The target is a YjcQ family protein from the bacterium Priestia, and the chain used here may be only one domain of it. The binder is a nanobody, a single antibody domain of 113 residues that meets its target through three loops (CDR1, CDR2 and CDR3) and, in this case, part of its framework. Structures and outcomes alike come from a structure prediction model; none has been tested by experiment. Both chains are numbered sequentially.

Target sequence: MNREKIRYSILKEIDNGNRPLHTEYEITQNEFCDIIQNFIDEGLLANAKVERMGSNKRVALIKGSRVTTEGKEYLSKNTAWSKAYSLAKEIRDWVK

Starting binder sequence: QVQLQESGGGLVQPGGSLRLSCAASGTLDTEALLGWYRQAPGKERELVASIDGALIASYAESVEGRFTISRDNVKNTLYLQMNSLKPEDTAMYYCRDFDLDSWGQGTQVTVSS

This is the structural model for those sequences.
């Protein structure tokens, strides 16, 4: 339930030129990295990278990344979420 | 072009402490992801600590509880406080600005009796 809203918000924030942080979504850094890696694998996000830290941690390198044409289509498909997201004041309000 | 310079390395006995510094030649983005890597002889460079723009730190398992990363955005400086040092911590330590893909030249930490 919240995961799809979280995915939408992260990709939308990147498309807006912002820098989403995993703490804004109350998810772990590894969960954030999973989401970023999924965007890369699905072709929704370009020029991003997920890098290992130790045996089981990762960091996401997303500054300078861009949302692809496919990613913009993903964001525009759900017109209700596009409208509702633009009205939310805070990310916490969106994902609740 | 921002340049990074590490300092604070040295020779220390097991159980000792060191504080590494990484000074930037220009302004670092306060939201940048920054980190410390280390590379021991014959091994690959490994990321041991990172800190994001919200000042949330992450650590490799091998150093968690002993190392503390911090940043001072006024001084444009990244720090690594290393406590309870072990011989296995012997390495060249590098700071990195992940957003600019910038590296420092490194500072040597040697933990030996």
């Amino acid at each position: 339930m919240n995961r799809e809203k979280i995915r939408y918000s992260i990709l939308k924030e990147i498309d807006n030129g912002n820098r989403p942080l995993h703490t804004e979504y109350e998810i772990t850094q590894n969960e954030f990295c999973d989401i970023i890696q999924n965007f890369i694998d699905e072709g929704l996000l370009a020029n991003a990278k997920v890098e290992r830290m130790g045996s089981n941690k990762r960091v996401a390198l997303i500054k300078g990344s861009r949302v692809t044409t496919e990613g913009k289509e993903y964001l525009s498909k759900n017109t209700a979420w596009s409208k509702a997201y633009s009205l939310a004041k805070e990310i916490r309000d969106w994902v609740k | 072009q921002v340049q990074l310079q590490e300092s604070g390395g040295g020779l220390v006995q097991p159980g000792g402490s060191l504080r590494l510094s990484c000074a930037a030649s220009g302004t670092l983005d306060t939201e940048a992801l920054l980190g410390w890597y280390r590379q021991a002889p014959g091994k690959e460079r490994e990321l041991v600590a990172s800190i994001d723009g919200a000042l949330i730190a992450s650590y490799a398992e091998s150093v968690e509880g002993r190392f503390t990363i911090s940043r001072d955005n006024v001084k444009n400086t990244l720090y690594l406080q290393m406590n309870s040092l072990k011989p296995e911590d012997t390495a060249m330590y590098y700071c990195r600005d992940f957003d600019l893909d910038s590296w420092g030249q490194g500072t040597q930490v040697t933990v030996s009796s």

The site on the target centres on two strands and the short loop between them. One strand offers K49, E51, R52 and M53, the loop G54, S55 and N56, and the other strand K57, V59, A60 and L61. Around them lie R19, L21 and K63 in loops, and H22, T23 and Q29 in helices. The surface is therefore mixed: greasy patches at V59, L61 and M53, several positive charges, and one acid, E51.

The starting binder answers each feature. From CDR1, L33 packs against V59, D29 forms a salt bridge with K63, and the backbone of E31 hydrogen-bonds to R19. In CDR2, I56 packs on T23, and S58 hydrogen-bonds to Q29 and touches M53. In CDR3, R96 pairs with E51, F98 packs on L61, and D99 forms a salt bridge with K63. The framework adds Y37 on E51, L47 and A60 on M53, E61 on S55 and N56, and E64 on K57.

### Variant 1: I56->V

This change shortens a CDR2 side chain, replacing isoleucine with valine. The variant is predicted to be neutral, so the starting design remains the running best. I56 packs on the target's T23, whereas V56 only grazes H22. Valine is one carbon smaller, which probably explains the shorter reach. The contact given up appears to carry little weight in the prediction.

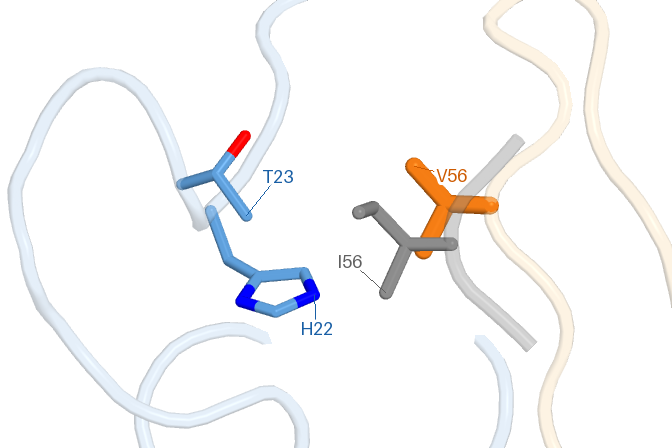
Close-up of I56->V, with the old side chain in gray, the new one in orange and the target's H22 and T23 in blue. Here and below, any dashes link polar atoms that lie close in one sampled model; a bond that most other predictions lack is treated as absent in the text.

### Variant 2: F98->M

In CDR3, this change replaces an aromatic side chain with a flexible, unbranched one. Predicted binding is far stronger, and the variant becomes the running best. Both F98 and M98 pack on the target's L61, so the greasy contact survives. The salt bridge between the binder's D99 and K63 is lost, which makes the size of the gain harder to read. Methionine may simply fit this patch more easily than a rigid ring, but the contacts alone do not explain the result.

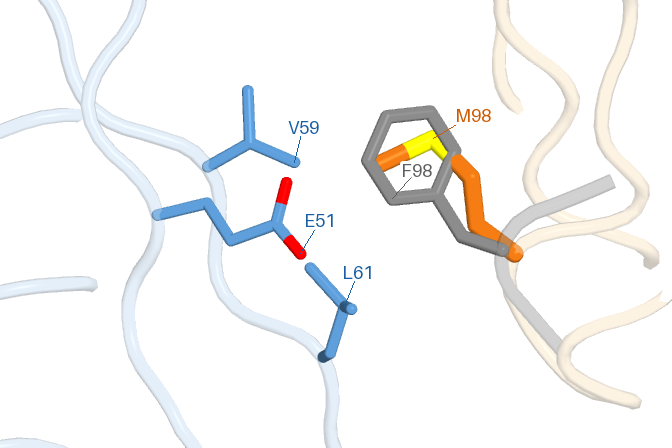
Close-up of F98->M, with the target's E51, V59 and L61.

### Variant 3: L55->D

Here a greasy CDR2 residue becomes an acid. The variant comes out ahead in the prediction and is carried forward as the running best. Neither L55 nor D55 has a steady contact with the target, so no direct interaction accounts for the gain. A possible reason is charge: the site is rich in lysine and arginine, and a nearby negative charge could help from a distance.

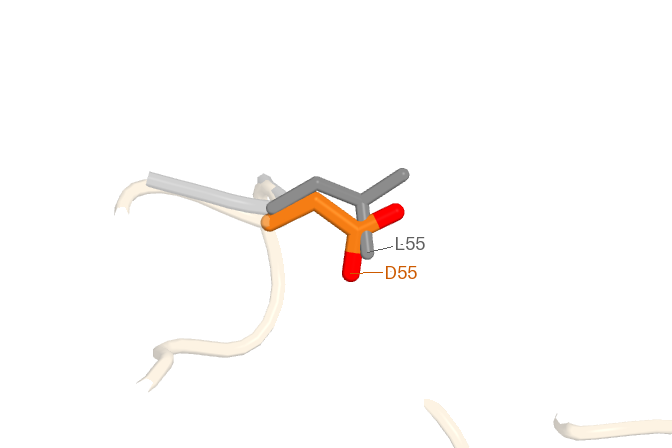
Close-up of L55->D, where no target residue is close enough to be drawn.

### Variant 4: L33->E

This change puts an acid in the middle of CDR1's contact surface. Computed binding goes down sharply, and the running best stays as it was. In that design L33 packs on both V59 and L61 of the target. E33 turns to R19 instead, packing on it and forming a salt bridge, while the binder's D29 and D99 each gain a salt bridge with K63. Even three new charge pairs do not rescue the variant, probably because a charged group is costly beside a greasy patch.

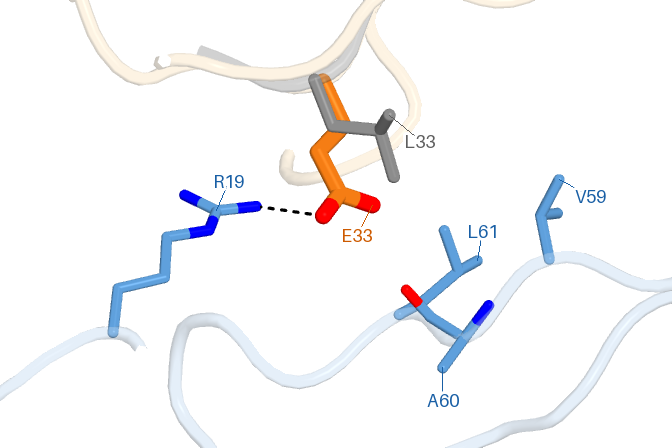
Close-up of L33->E, with the target's R19, V59, A60 and L61.

### Variant 5: T30->P

The change falls in CDR1, where a small polar threonine gives way to a rigid proline. By the score the variant is level with the running best, which is kept. T30 has no steady contact with the target, and P30 has none either. With nothing to lose or gain at the interface, a flat result is unsurprising, and the loop seems to tolerate the stiffer residue.

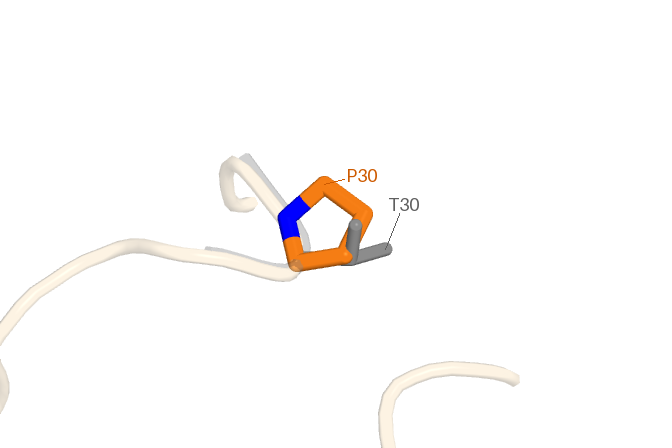
Close-up of T30->P, where no target residue is close enough to be drawn.

### Variant 6: D52->I

This CDR2 change exchanges an acid for a branched greasy side chain. It is predicted to be beneficial, and the variant becomes the running best. D52 only brushes the target's H22, while I52 packs on L21. The binder's I56 now packs on L21 as well, so CDR2 gains a small greasy cluster around that leucine. Matching a greasy residue with greasy partners is the likely source of the improvement.

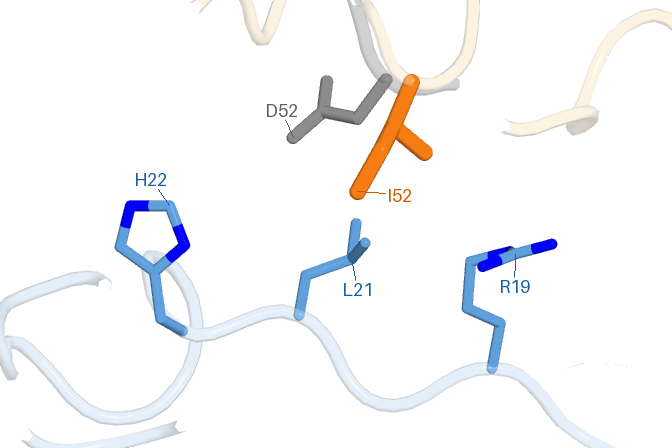
Close-up of D52->I, with the target's R19, L21 and H22.

### Variant 7: L33->F

The change returns to the centre of CDR1 and brings in an aromatic ring. Predicted binding is essentially unchanged, so the running best stands. F33 packs on V59 and L61 of the target, just as L33 does. The backbone hydrogen bond from the binder's E31 to R19 disappears, with no visible penalty. The larger side chain keeps the greasy contact, which may be enough to hold the prediction level.

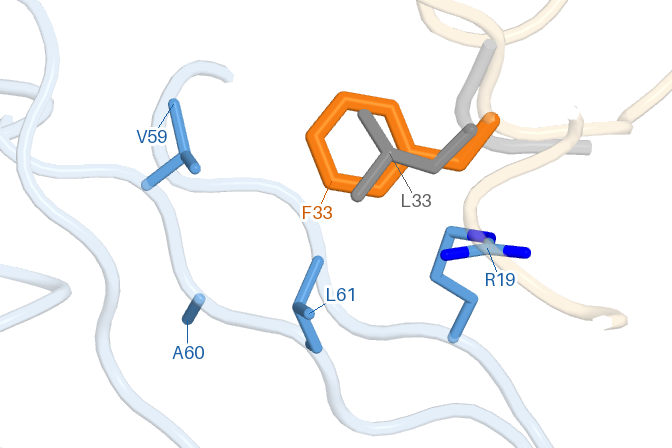
Close-up of L33->F, with the target's R19, V59, A60 and L61.

### Variant 8: D99->S

In CDR3, this change replaces an acid with a small neutral side chain. The variant is far inferior by the score and is not carried forward. In the running best, D99 forms a salt bridge with the target's R19 and packs on K63. S99 still packs on K63 but has no charge with which to pair with R19. The loss of that pairing, between two positive target residues, plausibly accounts for the drop.

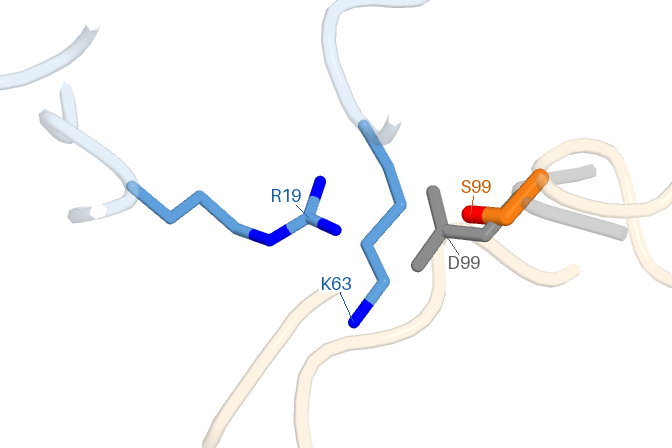
Close-up of D99->S, with the target's R19 and K63.

### Variant 9: D99->L

The same CDR3 position now receives a greasy side chain of greater bulk. Predicted binding is far weaker, and the running best is retained. L99 packs on K63 but, like any neutral residue, cannot form the salt bridge D99 makes with R19. The binder's E31 picks up a salt bridge with K63, yet this does not make up the difference. Size alone evidently does not replace the acid here, which points again to its charge.

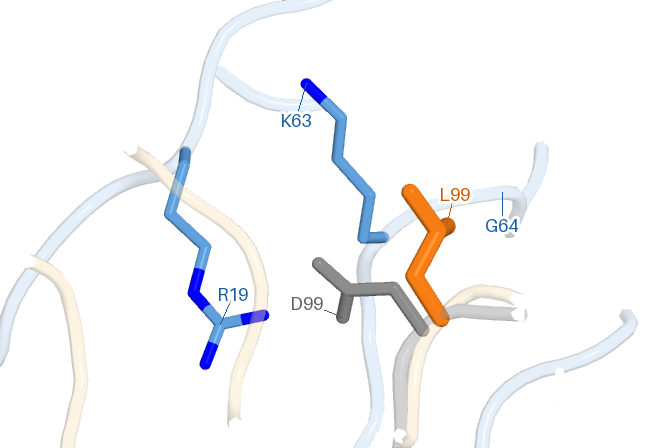
Close-up of D99->L, with the target's R19, K63 and G64.

### Variant 10: T30->S

This CDR1 change trims threonine to serine, keeping the hydroxyl group. It is predicted to be neutral, and the running best does not change. Neither T30 nor S30 has a steady contact with the target. Proline at this position also leaves the prediction level, so the residue seems to lie outside the part of CDR1 that matters for binding.

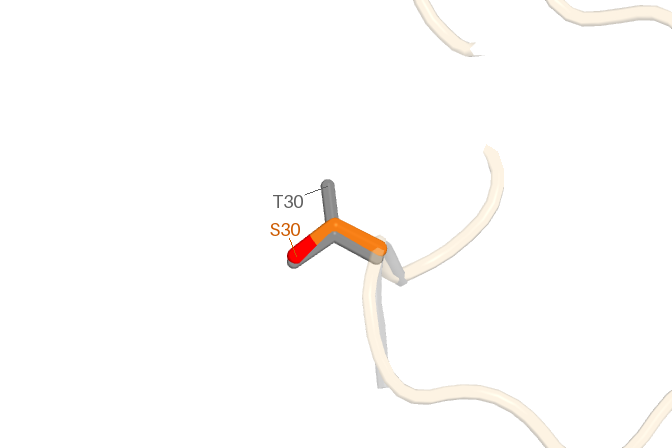
Close-up of T30->S, where no target residue is close enough to be drawn.

### Variant 11: L33->Q

At the centre of CDR1, this change installs a polar but uncharged side chain. Computed binding holds steady, and the running best is kept. L33's packing on V59 and L61 gives way to two hydrogen bonds from Q33, one to the target's R19 and one to the backbone of A60. These may offset the lost greasy contact. Glutamine is close to glutamate in size, so the contrast with L33->E suggests that the negative charge, more than polarity, is the problem at this position.

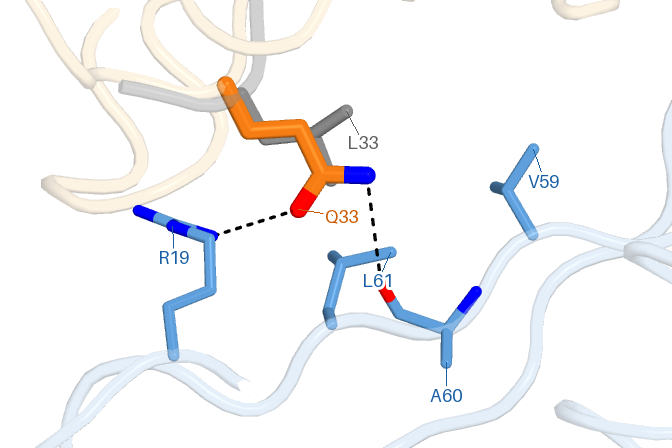
Close-up of L33->Q, with the target's R19, V59, A60 and L61.

### Variant 12: Y59->K

This change, at the end of CDR2, replaces an aromatic residue with a positively charged one. The variant matches the running best in the prediction and does not displace it. Residue 59 meets the target through its backbone, which hydrogen-bonds to K57, and that bond is present with either side chain. Because the contact belongs to the backbone, the swap probably has little to disturb.

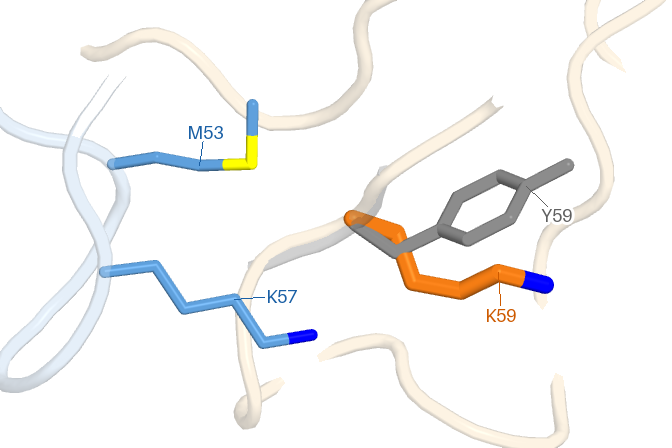
Close-up of Y59->K, with the target's M53 and K57.

### Variant 13: R96->Y

In CDR3, this change exchanges a positive charge for an aromatic ring. It is predicted to be strongly deleterious, and the running best stays in place. R96 forms a salt bridge with the target's E51, although it also sits near the like charge of K49. Y96 has no steady contact. The binder's L47 also stops packing on V59, while D29 gains a salt bridge with K63. Losing the partner of the site's one acid is the likeliest cause, though the shift at L47 may contribute.

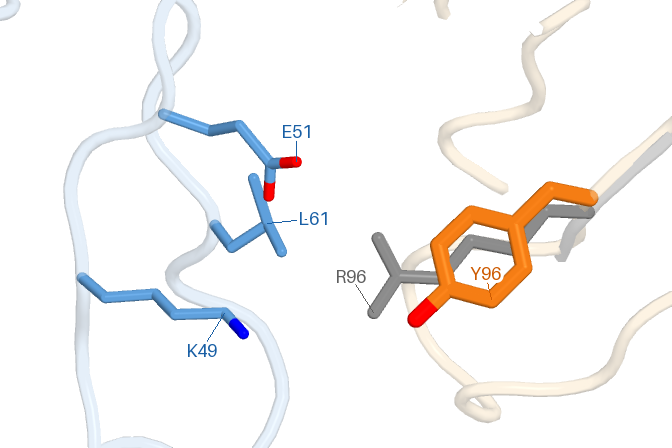
Close-up of R96->Y, with the target's K49, E51 and L61.

### Variant 14: A57->P

The change puts a rigid proline in place of a small alanine in CDR2. Predicted binding neither rises nor falls appreciably, so the running best is unchanged. A57 has no steady contact with the target, and P57 makes none. The result suggests that this point in the loop can accept proline without upsetting its neighbours, but it offers no new hold on the target.

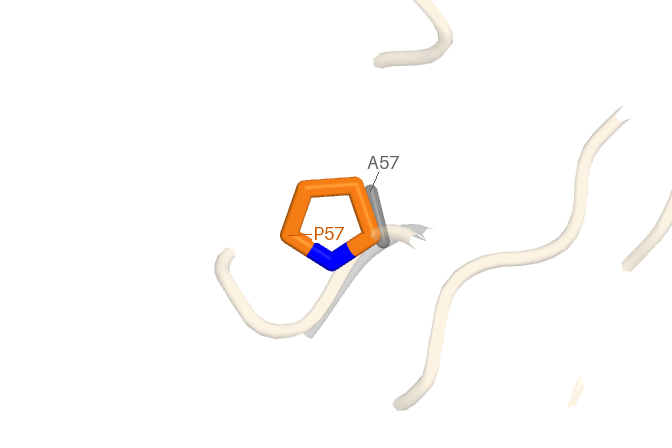
Close-up of A57->P, where no target residue is close enough to be drawn.

### Variant 15: L33->M

This CDR1 change swaps one greasy side chain for a longer, more flexible one. The variant is neither ahead nor behind in the prediction, and the running best is kept. M33 still packs on the target's V59 but no longer on L61, and the backbone hydrogen bond from the binder's E31 to R19 is lost. That bond is also missing with F33, again at no apparent cost, so it seems dispensable in these models.

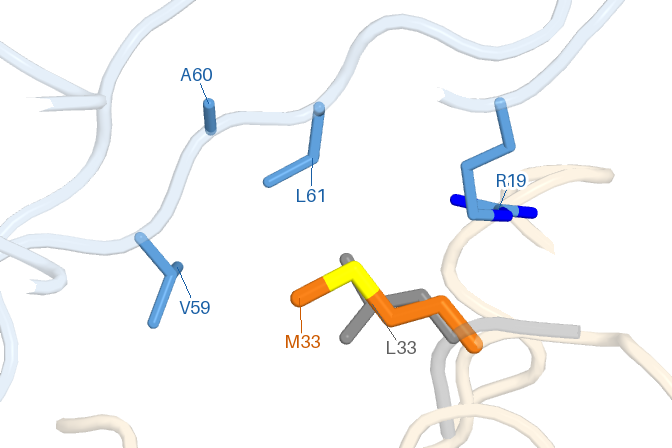
Close-up of L33->M, with the target's R19, V59, A60 and L61.

### Variant 16: S50->I

At the start of CDR2, a small polar serine becomes a bulky greasy isoleucine. By the score this is a draw, and the running best holds. S50 only skims the target's M53 and V59, whereas I50 packs on both. In exchange, the binder's S58 loses its packing on M53. The new contact may partly replace the old one, which would leave little net gain.

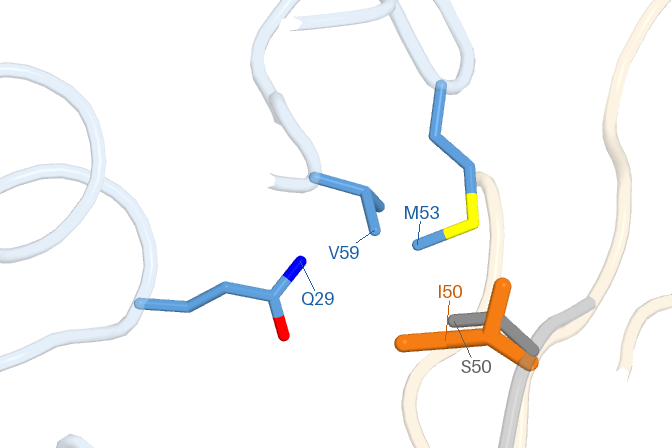
Close-up of S50->I, with the target's Q29, M53 and V59.

### Variant 17: D29->Y

In CDR1, this change removes an acid and adds an aromatic ring. It makes no clear difference to predicted binding, and the running best remains. D29 forms a salt bridge with K63 in the starting design, but in the running best it has only a slight contact there, and Y29 has no steady contact at all. With so little interaction left to lose, a level result is reasonable.

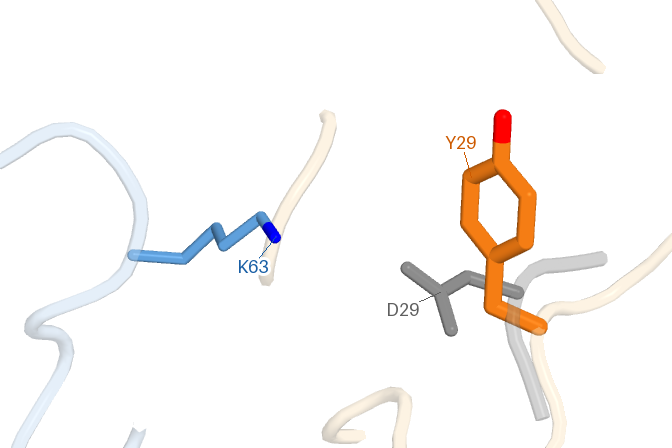
Close-up of D29->Y, with the target's K63.

### Variant 18: Y59->M

The change gives the end of CDR2 a flexible greasy side chain instead of an aromatic one. Once more the prediction is level, and the running best is not replaced. M59 keeps the backbone hydrogen bond to the target's K57, as K59 does. Aromatic, charged and greasy side chains all perform alike here, which fits a position whose listed contact comes from the backbone.

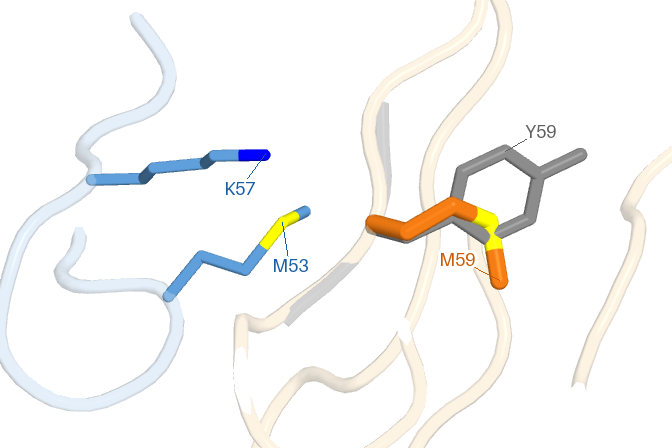
Close-up of Y59->M, with the target's M53 and K57.

### The final design and what the target wants

The overall best is the design carrying F98->M, L55->D and D52->I, and its predicted binding is far stronger than that of the starting design.

Final binder sequence: QVQLQESGGGLVQPGGSLRLSCAASGTLDTEALLGWYRQAPGKERELVASIIGADIASYAESVEGRFTISRDNVKNTLYLQMNSLKPEDTAMYYCRDMDLDSWGQGTQVTVSS

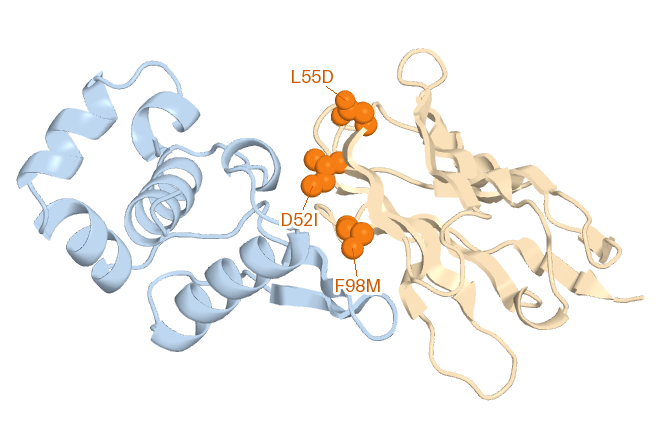
The whole final complex, with the target in pale blue, the binder in pale orange and the side chains that differ from the start as orange spheres.

The predictions favor a binder that matches the target's charges at a few fixed points and fills the greasy gaps between them. Two CDR3 positions matter most among the charged ones. Position 96 needs a positive side chain to pair with E51, since tyrosine fails there. Position 99 needs an acid facing R19 and K63, since neither a small polar residue nor a greasy one replaces it.

Between them, position 98 favors flexible methionine over phenylalanine against L61, for reasons the contacts leave open. At position 52, a greasy side chain that can reach L21 is preferred to an acid. Position 33, facing V59 and L61, accepts leucine, phenylalanine, methionine or glutamine, but a negative charge should be avoided. An acid at position 55 is also favored, perhaps through the positive surroundings, though no direct contact supports that reading.

Positions 29, 30, 50, 56, 57 and 59 tolerate the changes tried and offer little leverage by themselves. The framework contacts of Y37, E61 and E64 persist in the final model, but they are never varied, so their importance remains an open question.